Substitutions in an antibody Fv against a DUF2922 domain-containing protein

The target is a DUF2922 domain-containing protein from Bacilli: MKEVLQLSFLTSASKAVHLQIQNPKQPVDPVAVNAAMDAIVGSDIFLFPTGRIIKKVAAKVNTSDTSILTLP

The starting Fv, with heavy (H:) and light (L:) chains each numbered sequentially, is: VH: EVQLEESGGGLVTPGGSLRLSCAASGYTINNIIMSWVRQTPEKRLEWVAFILPSVNLISYPDTVKGRFTISRDDAKNTLYLQMSSLQSEDTAMYYCTRYGDHGLDYWGRGTTLTVSS VL: QAVVTQESALTTSPGETVTLTCRSSTGTVAEDYPANWVQEKPDHLFTGLIGARGYRMAGVPVRFSGSLIGGKAALTITGAQTEDEAIYFCALTYGKEMVFGGGTKLTVL

The predicted pose of the binder on its target:
Amino acid sequence: MKEVLQLSFLTSASKAVHLQIQNPKQPVDPVAVNAAMDAIVGSDIFLFPTGRIIKKVAAKVNTSDTSILTLP
Amino acid sequence: EVQLEESGGGLVTPGGSLRLSCAASGYTINNIIMSWVRQTPEKRLEWVAFILPSVNLISYPDTVKGRFTISRDDAKNTLYLQMSSLQSEDTAMYYCTRYGDHGLDYWGRGTTLTVSS
Amino acid sequence: QAVVTQESALTTSPGETVTLTCRSSTGTVAEDYPANWVQEKPDHLFTGLIGARGYRMAGVPVRFSGSLIGGKAALTITGAQTEDEAIYFCALTYGKEMVFGGGTKLTVL
Repeated sequence: MKEVLQLSFLTSASKAVHLQIQNPKQPVDPVAVNAAMDAIVGSDIFLFPTGRIIKKVAAKVNTSDTSILTLP
Repeated sequence: EVQLEESGGGLVTPGGSLRLSCAASGYTINNIIMSWVRQTPEKRLEWVAFILPSVNLISYPDTVKGRFTISRDDAKNTLYLQMSSLQSEDTAMYYCTRYGDHGLDYWGRGTTLTVSS
Repeated sequence: QAVVTQESALTTSPGETVTLTCRSSTGTVAEDYPANWVQEKPDHLFTGLIGARGYRMAGVPVRFSGSLIGGKAALTITGAQTEDEAIYFCALTYGKEMVFGGGTKLTVL
């Protein structure tokens, strides 16, 4: 099973950007996620083609699973 | 007073491994972006890694990706850099840095890594 | 691959105003751009000076200021002091990656 935590933000040009954390620490704590997103917004550490991150939008956990079929 | 103290540097042969530590004091690192930066013998600065608080969002340049692992222990107020498959190009002074008030505001004094046969 | 370019060396005198620049190979440095300025003094003493959007870090003298000039990030020292003799690095961010310039050696005579 593969899990991805996706953090979504708005840039200064009002465009959505996404940051992804592979296999996030379990359990995914919404309080810790919110604090991390606040640190990203407050630090100005990232710059995208559409500008700096100015606003939190959403956080999602996506899960996926892959099974290999054995062929006769 | 904010202080960062690196340790764990030394001499290793190519292919070897070493772990650097950075003890922080005067603040808690648990909500702060932390980073490693190195200065090569040619006096160039190279960013090595950063790690975000809480969710461990981590970024590395391609030159160290897969060989270096940044980690943090917020309970011990300590940042780590685990290095493996070391090459001569990894020879540098390694600095622990804080990415706080819109930039790299506090730096340690560095610890030296030498990779030599 | 982005390259960050700085003057290799500049010379000034005490009391003079000097400006160091930092150029991105990818084009103009925008106002939103998180440019960092860092000072290196002997022996390996690194101090953050200016953060993104010209934020002056705590304890940094007011004679240091960050700005954009002609599409480049700029560090201006207004009234240079002899203790300002140092190497000055800029760093620019591209997505989640940080790239340092080669550093400018400032001599104050």

All structures and effects described here are computed rather than measured, and real binding may differ.

The first mutant combines H:Val55→Thr in CDR-H2 with L:Thr93→Lys in CDR-L3. The valine packs against the target's Leu5, Val33 and Ala36, and the threonine against Phe46 (residues without a prefix belong to the target). The pair is predicted to be tolerated, and the parent stays. H:Thr55 touches Ile21 instead, while L:Lys93 packs on Ile45 and hydrogen-bonds to its backbone, apparently an even trade.

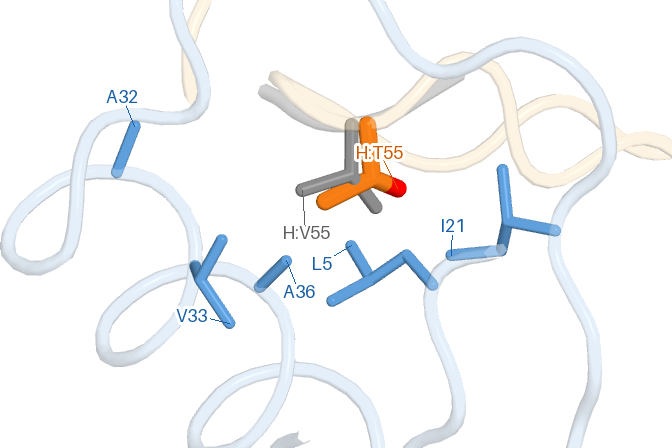
H:Val55→Thr, with the old side chain gray, the new one orange, and target Leu5, Ile21, Val33 and Ala36 blue. The close-ups each come from a single predicted structure, whose polar contacts are dashed; the description keeps to bonds found in a majority of the models.

H:Leu52→Lys and H:Pro53→Ile replace CDR-H2 residues that rest on Ile40 and Phe46, and on Ala39, respectively. Computed binding goes down, and the complex cannot be modelled reliably. A charge among nonpolar side chains is a plausible cause, though the isoleucine may contribute.

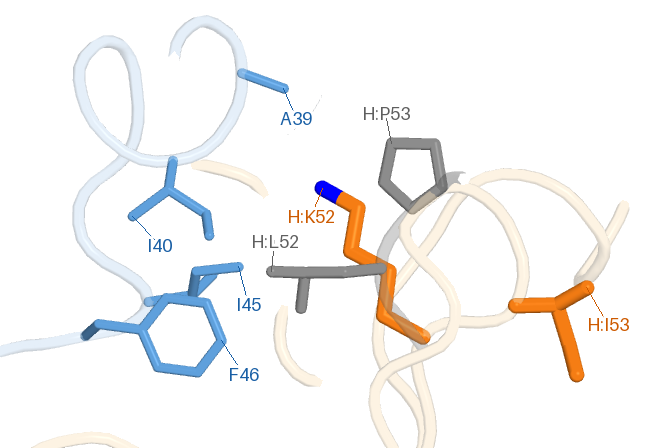
H:Leu52→Lys and H:Pro53→Ile beside Ala39, Ile40 and Phe46.

H:Leu52→Asn alters the same leucine, now with H:Ser54→Gly, which removes a side chain lying against Ala32. Predicted affinity is lower, again with an uncertain structure. Both mutants put a polar group at H:52, suggesting that Ile40 and Phe46 need a hydrophobic partner, but neither isolates it.

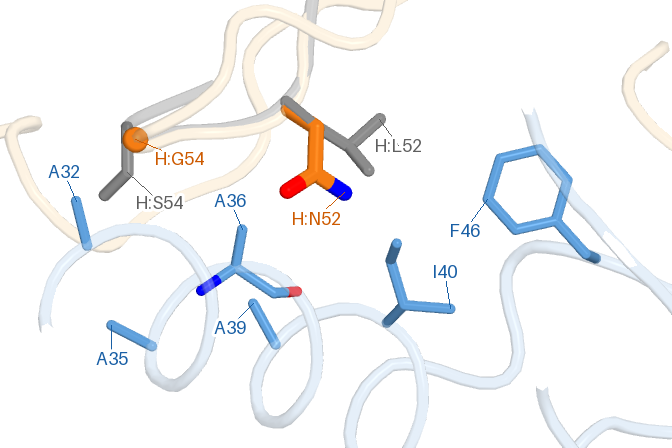
H:Leu52→Asn and H:Ser54→Gly near Ala32, Ile40 and Phe46.

H:Val55→Leu lengthens the side chain facing Leu5, Val33 and Ala36. Computed binding is essentially unchanged, so the valine stays. Leucine gives up Leu5 but reaches Ile21 and Ala32, so this patch seems to have some spare room.

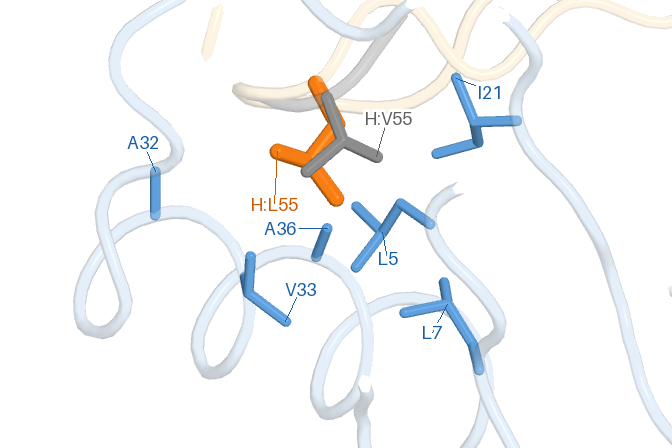
H:Val55→Leu among Leu5, Ile21, Ala32, Val33 and Ala36.

H:Pro53→Trp and L:Pro34→Lys replace prolines that contact Ala39 and, from CDR-L1, Leu47. Predicted affinity holds level, and neither is adopted. The tryptophan only grazes Lys25 and the lysine finds no lasting partner. New CDR-H2 contacts with Ile21, Asn23 and Ile40 may compensate.

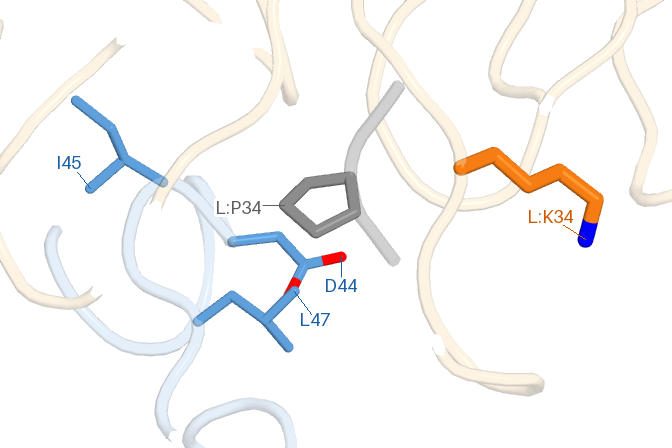
L:Pro34→Lys near Asp44, Ile45 and Leu47.

H:His102→Gln in CDR-H3 and L:Arg53→Trp in CDR-L2 both concern Asp44. The histidine hydrogen-bonds to it, and the arginine forms a salt bridge with it while lying against the like-charged Arg52. The pair is predicted to be severely damaging. No dependable structure emerges, but changing two polar partners of one carboxylate is probably costly.

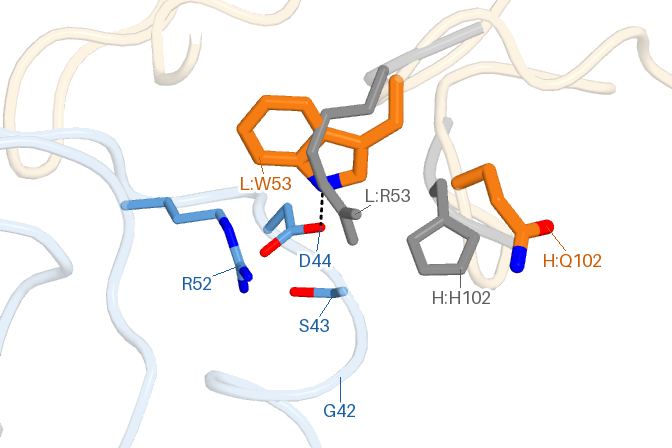
L:Arg53→Trp and H:His102→Gln around Ser43, Asp44 and Arg52.

L:Arg53→Leu changes that arginine alone, removing both the salt bridge and the charge beside Arg52. It is predicted to weaken binding, and the Fv's placement becomes uncertain. Attraction to Asp44 appears to outweigh any repulsion from Arg52.

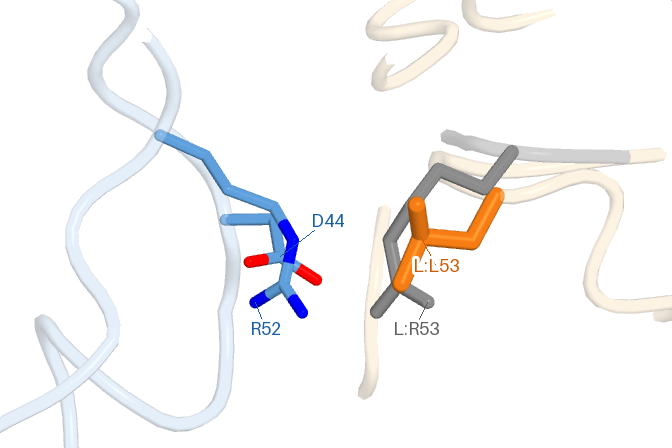
L:Arg53→Leu beside Asp44 and Arg52.

H:Leu57→Phe enlarges a CDR-H2 side chain that packs against Ile21 and Phe46. It is predicted to be advantageous, and this mutant becomes the parent. The ring keeps both contacts and adds Leu19, while L:Lys96 gains Phe48. The broader aromatic surface probably fills this hydrophobic site more completely.

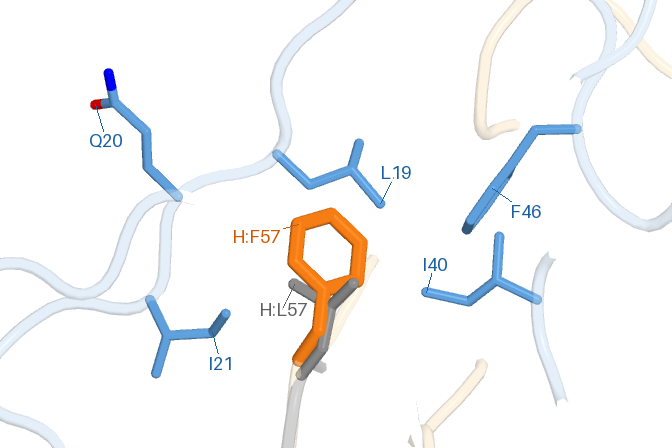
H:Leu57→Phe with Leu19, Ile21, Ile40 and Phe46.

In CDR-L1, L:Thr28→Ala changes a residue with no stable target contact, and L:Pro34→Trp replaces the proline on Leu47. Computed binding goes up, and both are carried forward. Neither new residue engages the target steadily, so the effect may be indirect. L:Tyr33 now packs on Asp44 and hydrogen-bonds to its backbone, and H:Tyr99 also reaches Asp44, although L:Asp32 stops packing on Arg52.

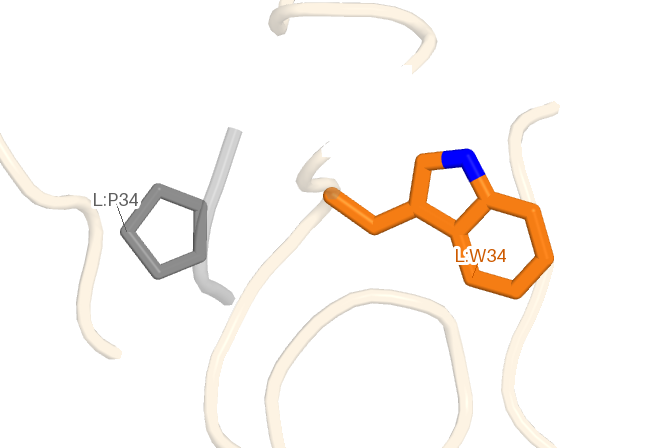
L:Pro34→Trp, with the old binder overlaid on the new pose and no target residue near enough to draw.

L:Asp32→Val removes a hydrogen-bond partner of Ser12, and L:Gly95→Glu adds a side chain where the CDR-L3 backbone bonds to that of Leu47. Predicted affinity is much lower. The glutamate preserves the backbone bond and touches Phe48 and Pro49, but the valine merely brushes Leu47. H:Tyr99 and L:Tyr33 also lose their bonds to the Asp44 backbone. The added packing seemingly cannot repay these polar losses.

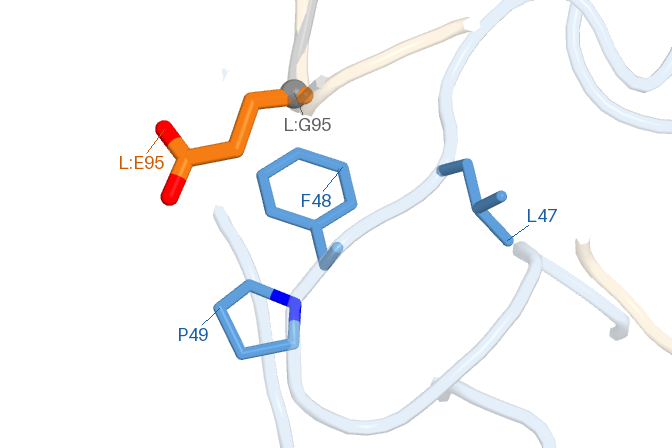
L:Gly95→Glu beside Leu47, Phe48 and Pro49.

L:Thr93→Ser takes a methyl group from a residue now lying against Phe46 and Leu47. Computed binding goes down. Serine hydrogen-bonds to the Ile45 backbone but loses both packing contacts. The tolerated lysine made that bond while also packing, so nonpolar contact probably matters here.

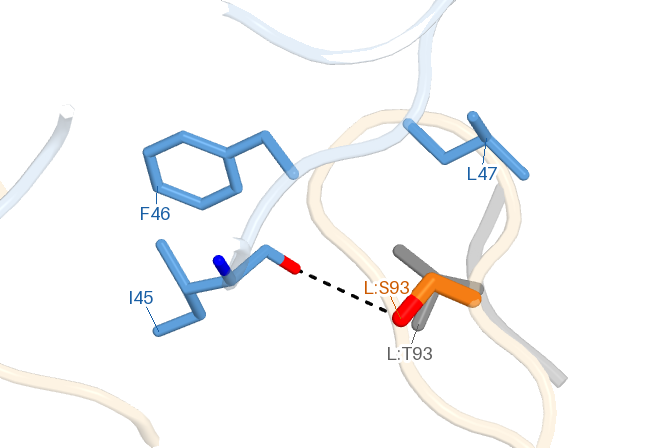
L:Thr93→Ser with Ile45, Phe46 and Leu47.

H:Ile33→Met replaces the CDR-H1 contact with Ile45, and L:Thr93→Phe puts a ring in place of the threonine on Phe46 and Leu47. Together they are predicted to weaken binding greatly, leaving no trustworthy model. Crowding around this target loop is possible, but either substitution could be responsible.

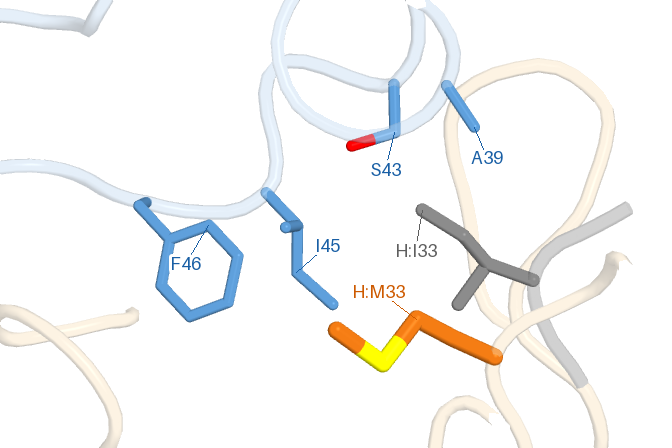
H:Ile33→Met near Ala39, Ser43, Ile45 and Phe46.

L:Asp32→Asn neutralizes the partner of Ser12, while L:Tyr94→Gly removes a ring that only skims Leu47. Predicted affinity falls steeply, and the arrangement is uncertain. Like the valine mutant, this one lacks a negative charge near Arg52, though glycine might also loosen CDR-L3.

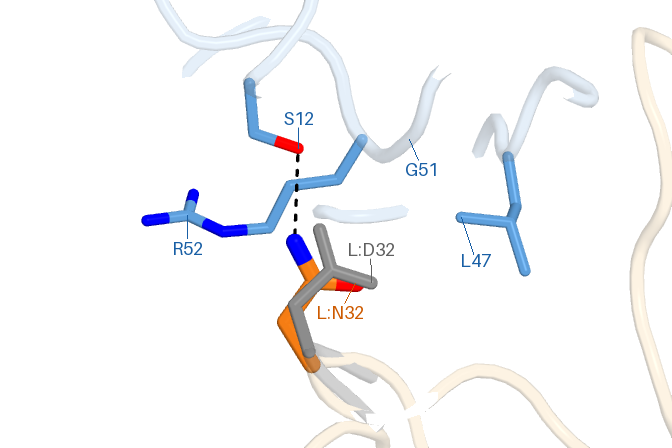
L:Asp32→Asn near Ser12, Leu47 and Arg52.

H:Val55→Phe enlarges the residue now facing Ile21, Val33 and Ala36, and L:Tyr94→Phe drops the hydroxyl from the ring near Leu47. The pair is predicted to be damaging. H:Phe55 adds Leu5 and Ala32 and L:Phe94 still hardly meets Leu47, but H:Tyr99 loses its packing on Asp44 and L:Lys96 on Phe48. Extra bulk may shift the Fv at the expense of distant contacts.

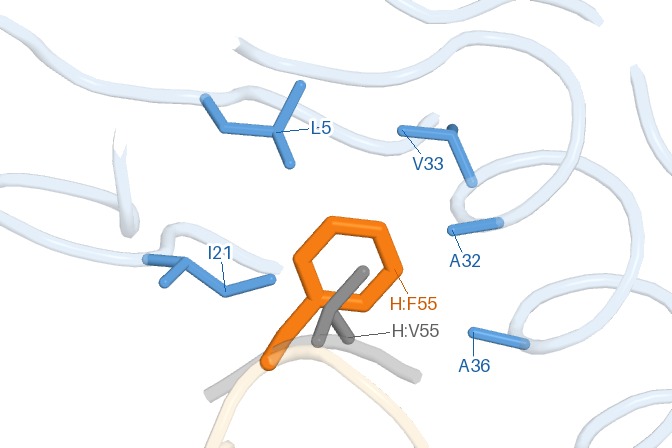
H:Val55→Phe among Leu5, Ile21, Ala32, Val33 and Ala36.

L:Arg53→Lys keeps a positive charge at the Asp44 salt bridge, and L:Gly95→Asn changes the glycine bonded to the Leu47 backbone. Computed binding goes down sharply, with no reliable structure to inspect. Lysine may not match arginine's reach and hydrogen bonding, or L:95 may need glycine's flexibility.

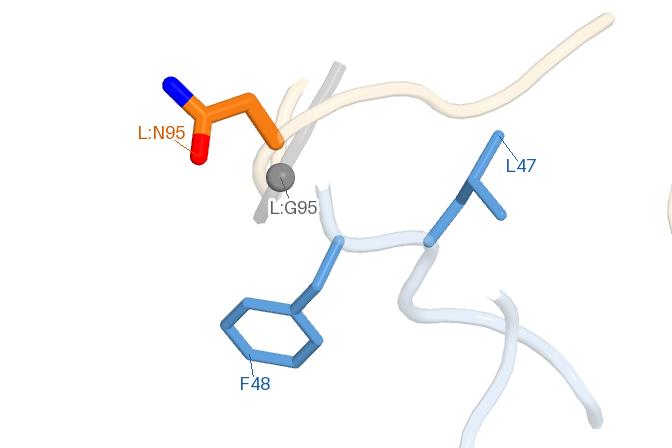
L:Gly95→Asn beside Leu47 and Phe48.

H:Val55→Trp again replaces the valine on Ile21, Val33 and Ala36. With it, L:Tyr33→Lys removes a tyrosine that bonds to the Asp44 backbone and packs on Asp44, Leu47 and Arg52. This mutant is predicted to be highly damaging and cannot be placed with confidence. Excess bulk at H:55 and the loss of a well-connected ring are both credible causes.

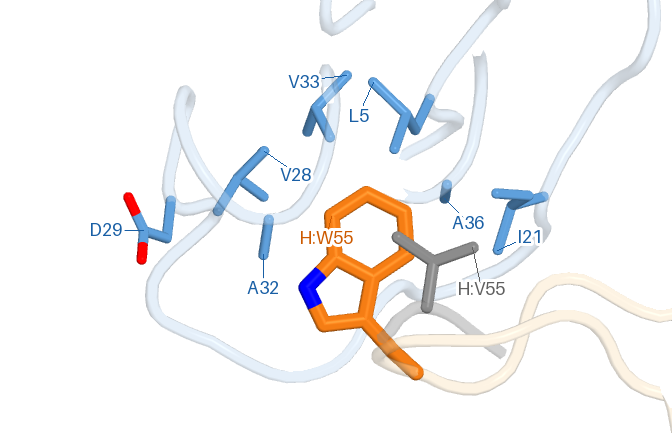
H:Val55→Trp near Leu5, Ile21, Val33 and Ala36.

H:Pro53→Ala replaces the proline on Ala39, and L:Trp34→Pro reverts a residue with no lasting target contact. The pair is predicted to strengthen binding and gives the new parent. L:Pro34 regains Leu47, while H:Ala53 only grazes Lys25. H:Leu52 gains Ala36, and H:Asn56 packs on Pro24 and bonds to the Asn23 backbone, though H:Ser54 leaves Ala32 and H:Tyr99 leaves Asp44. Removing the heavy-chain proline may let CDR-H2 settle differently, but the two effects cannot be separated.

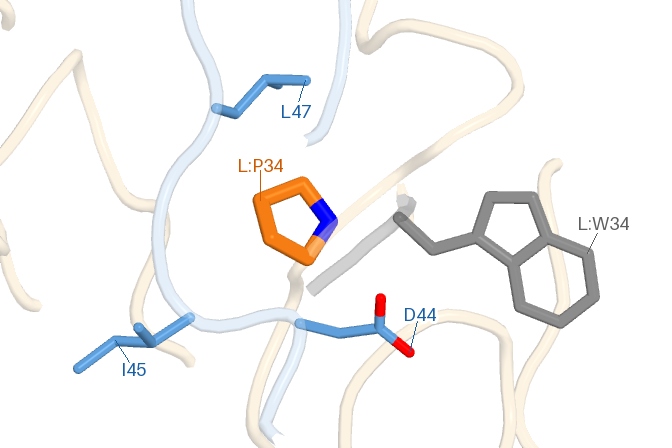
L:Trp34→Pro near Asp44, Ile45 and Leu47, with the old binder overlaid on the new pose.

H:Asn31→Tyr changes a CDR-H1 residue that packs on Ala35 and bonds to its backbone, while L:Arg53→Asn shortens and neutralizes the partner of Asp44. Predicted affinity is far lower. The tyrosine keeps the packing without the bond, and the asparagine scarcely reaches Asp44 or Arg52. L:Asp32 also loses its salt bridge to Arg52. New heavy-chain packing on Ala39 and Ile40 apparently cannot replace these polar links.

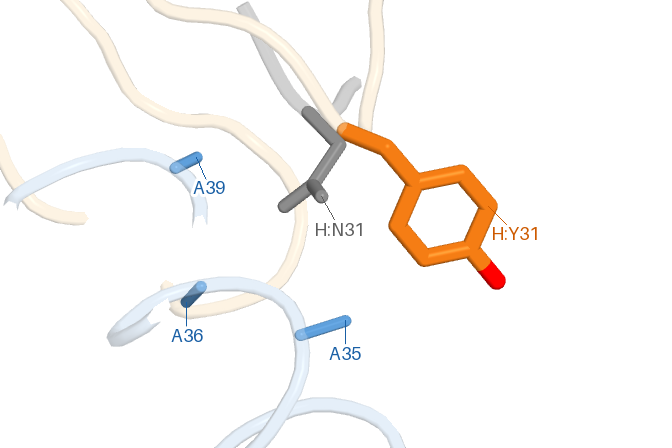
H:Asn31→Tyr beside Ala35, Ala36 and Ala39.

The best design carries H:Pro53→Ala, H:Leu57→Phe and L:Thr28→Ala. Its interface is modelled with confidence, and its predicted affinity is much higher than that of the starting Fv: VH: EVQLEESGGGLVTPGGSLRLSCAASGYTINNIIMSWVRQTPEKRLEWVAFILASVNFISYPDTVKGRFTISRDDAKNTLYLQMSSLQSEDTAMYYCTRYGDHGLDYWGRGTTLTVSS VL: QAVVTQESALTTSPGETVTLTCRSSTGAVAEDYPANWVQEKPDHLFTGLIGARGYRMAGVPVRFSGSLIGGKAALTITGAQTEDEAIYFCALTYGKEMVFGGGTKLTVL

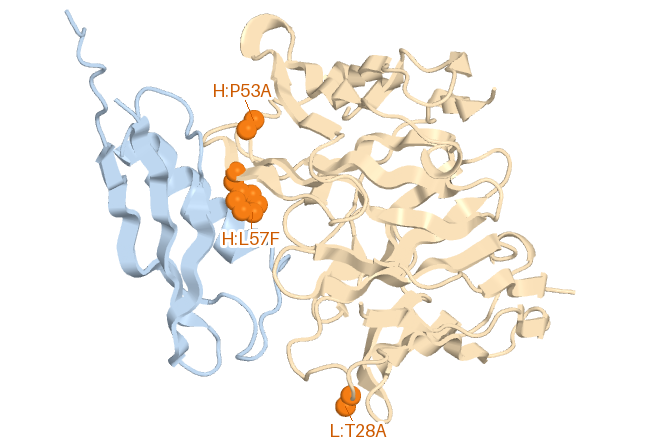
The final complex, with the target pale blue, the binder pale orange and side chains that differ from the start as orange spheres.

Against this target, the predictions favor hydrophobic cover for Leu19, Ile21, Ile40, Ile45 and Phe46. Phenylalanine at H:57 is the one gain traced to a single substitution, and it works alongside H:Leu52, H:Ile33 and H:Phe50. A modest side chain such as valine or leucine suits H:55, facing Val33 and Ala36, and threonine serves better than serine at L:93. Positions H:53 and L:34 appear more permissive.

The predictions also favor keeping the polar anchors: L:Arg53 and H:His102 at Asp44, L:Asp32 at Ser12 and Arg52, and the backbone bond from L:Gly95 to Leu47. Every mutant that replaces L:Arg53 has lower computed binding, even the one with lysine. Polar residues at H:52, aromatic rings at H:55 and loss of the L:32 carboxylate also look best avoided, although that evidence comes only from paired substitutions.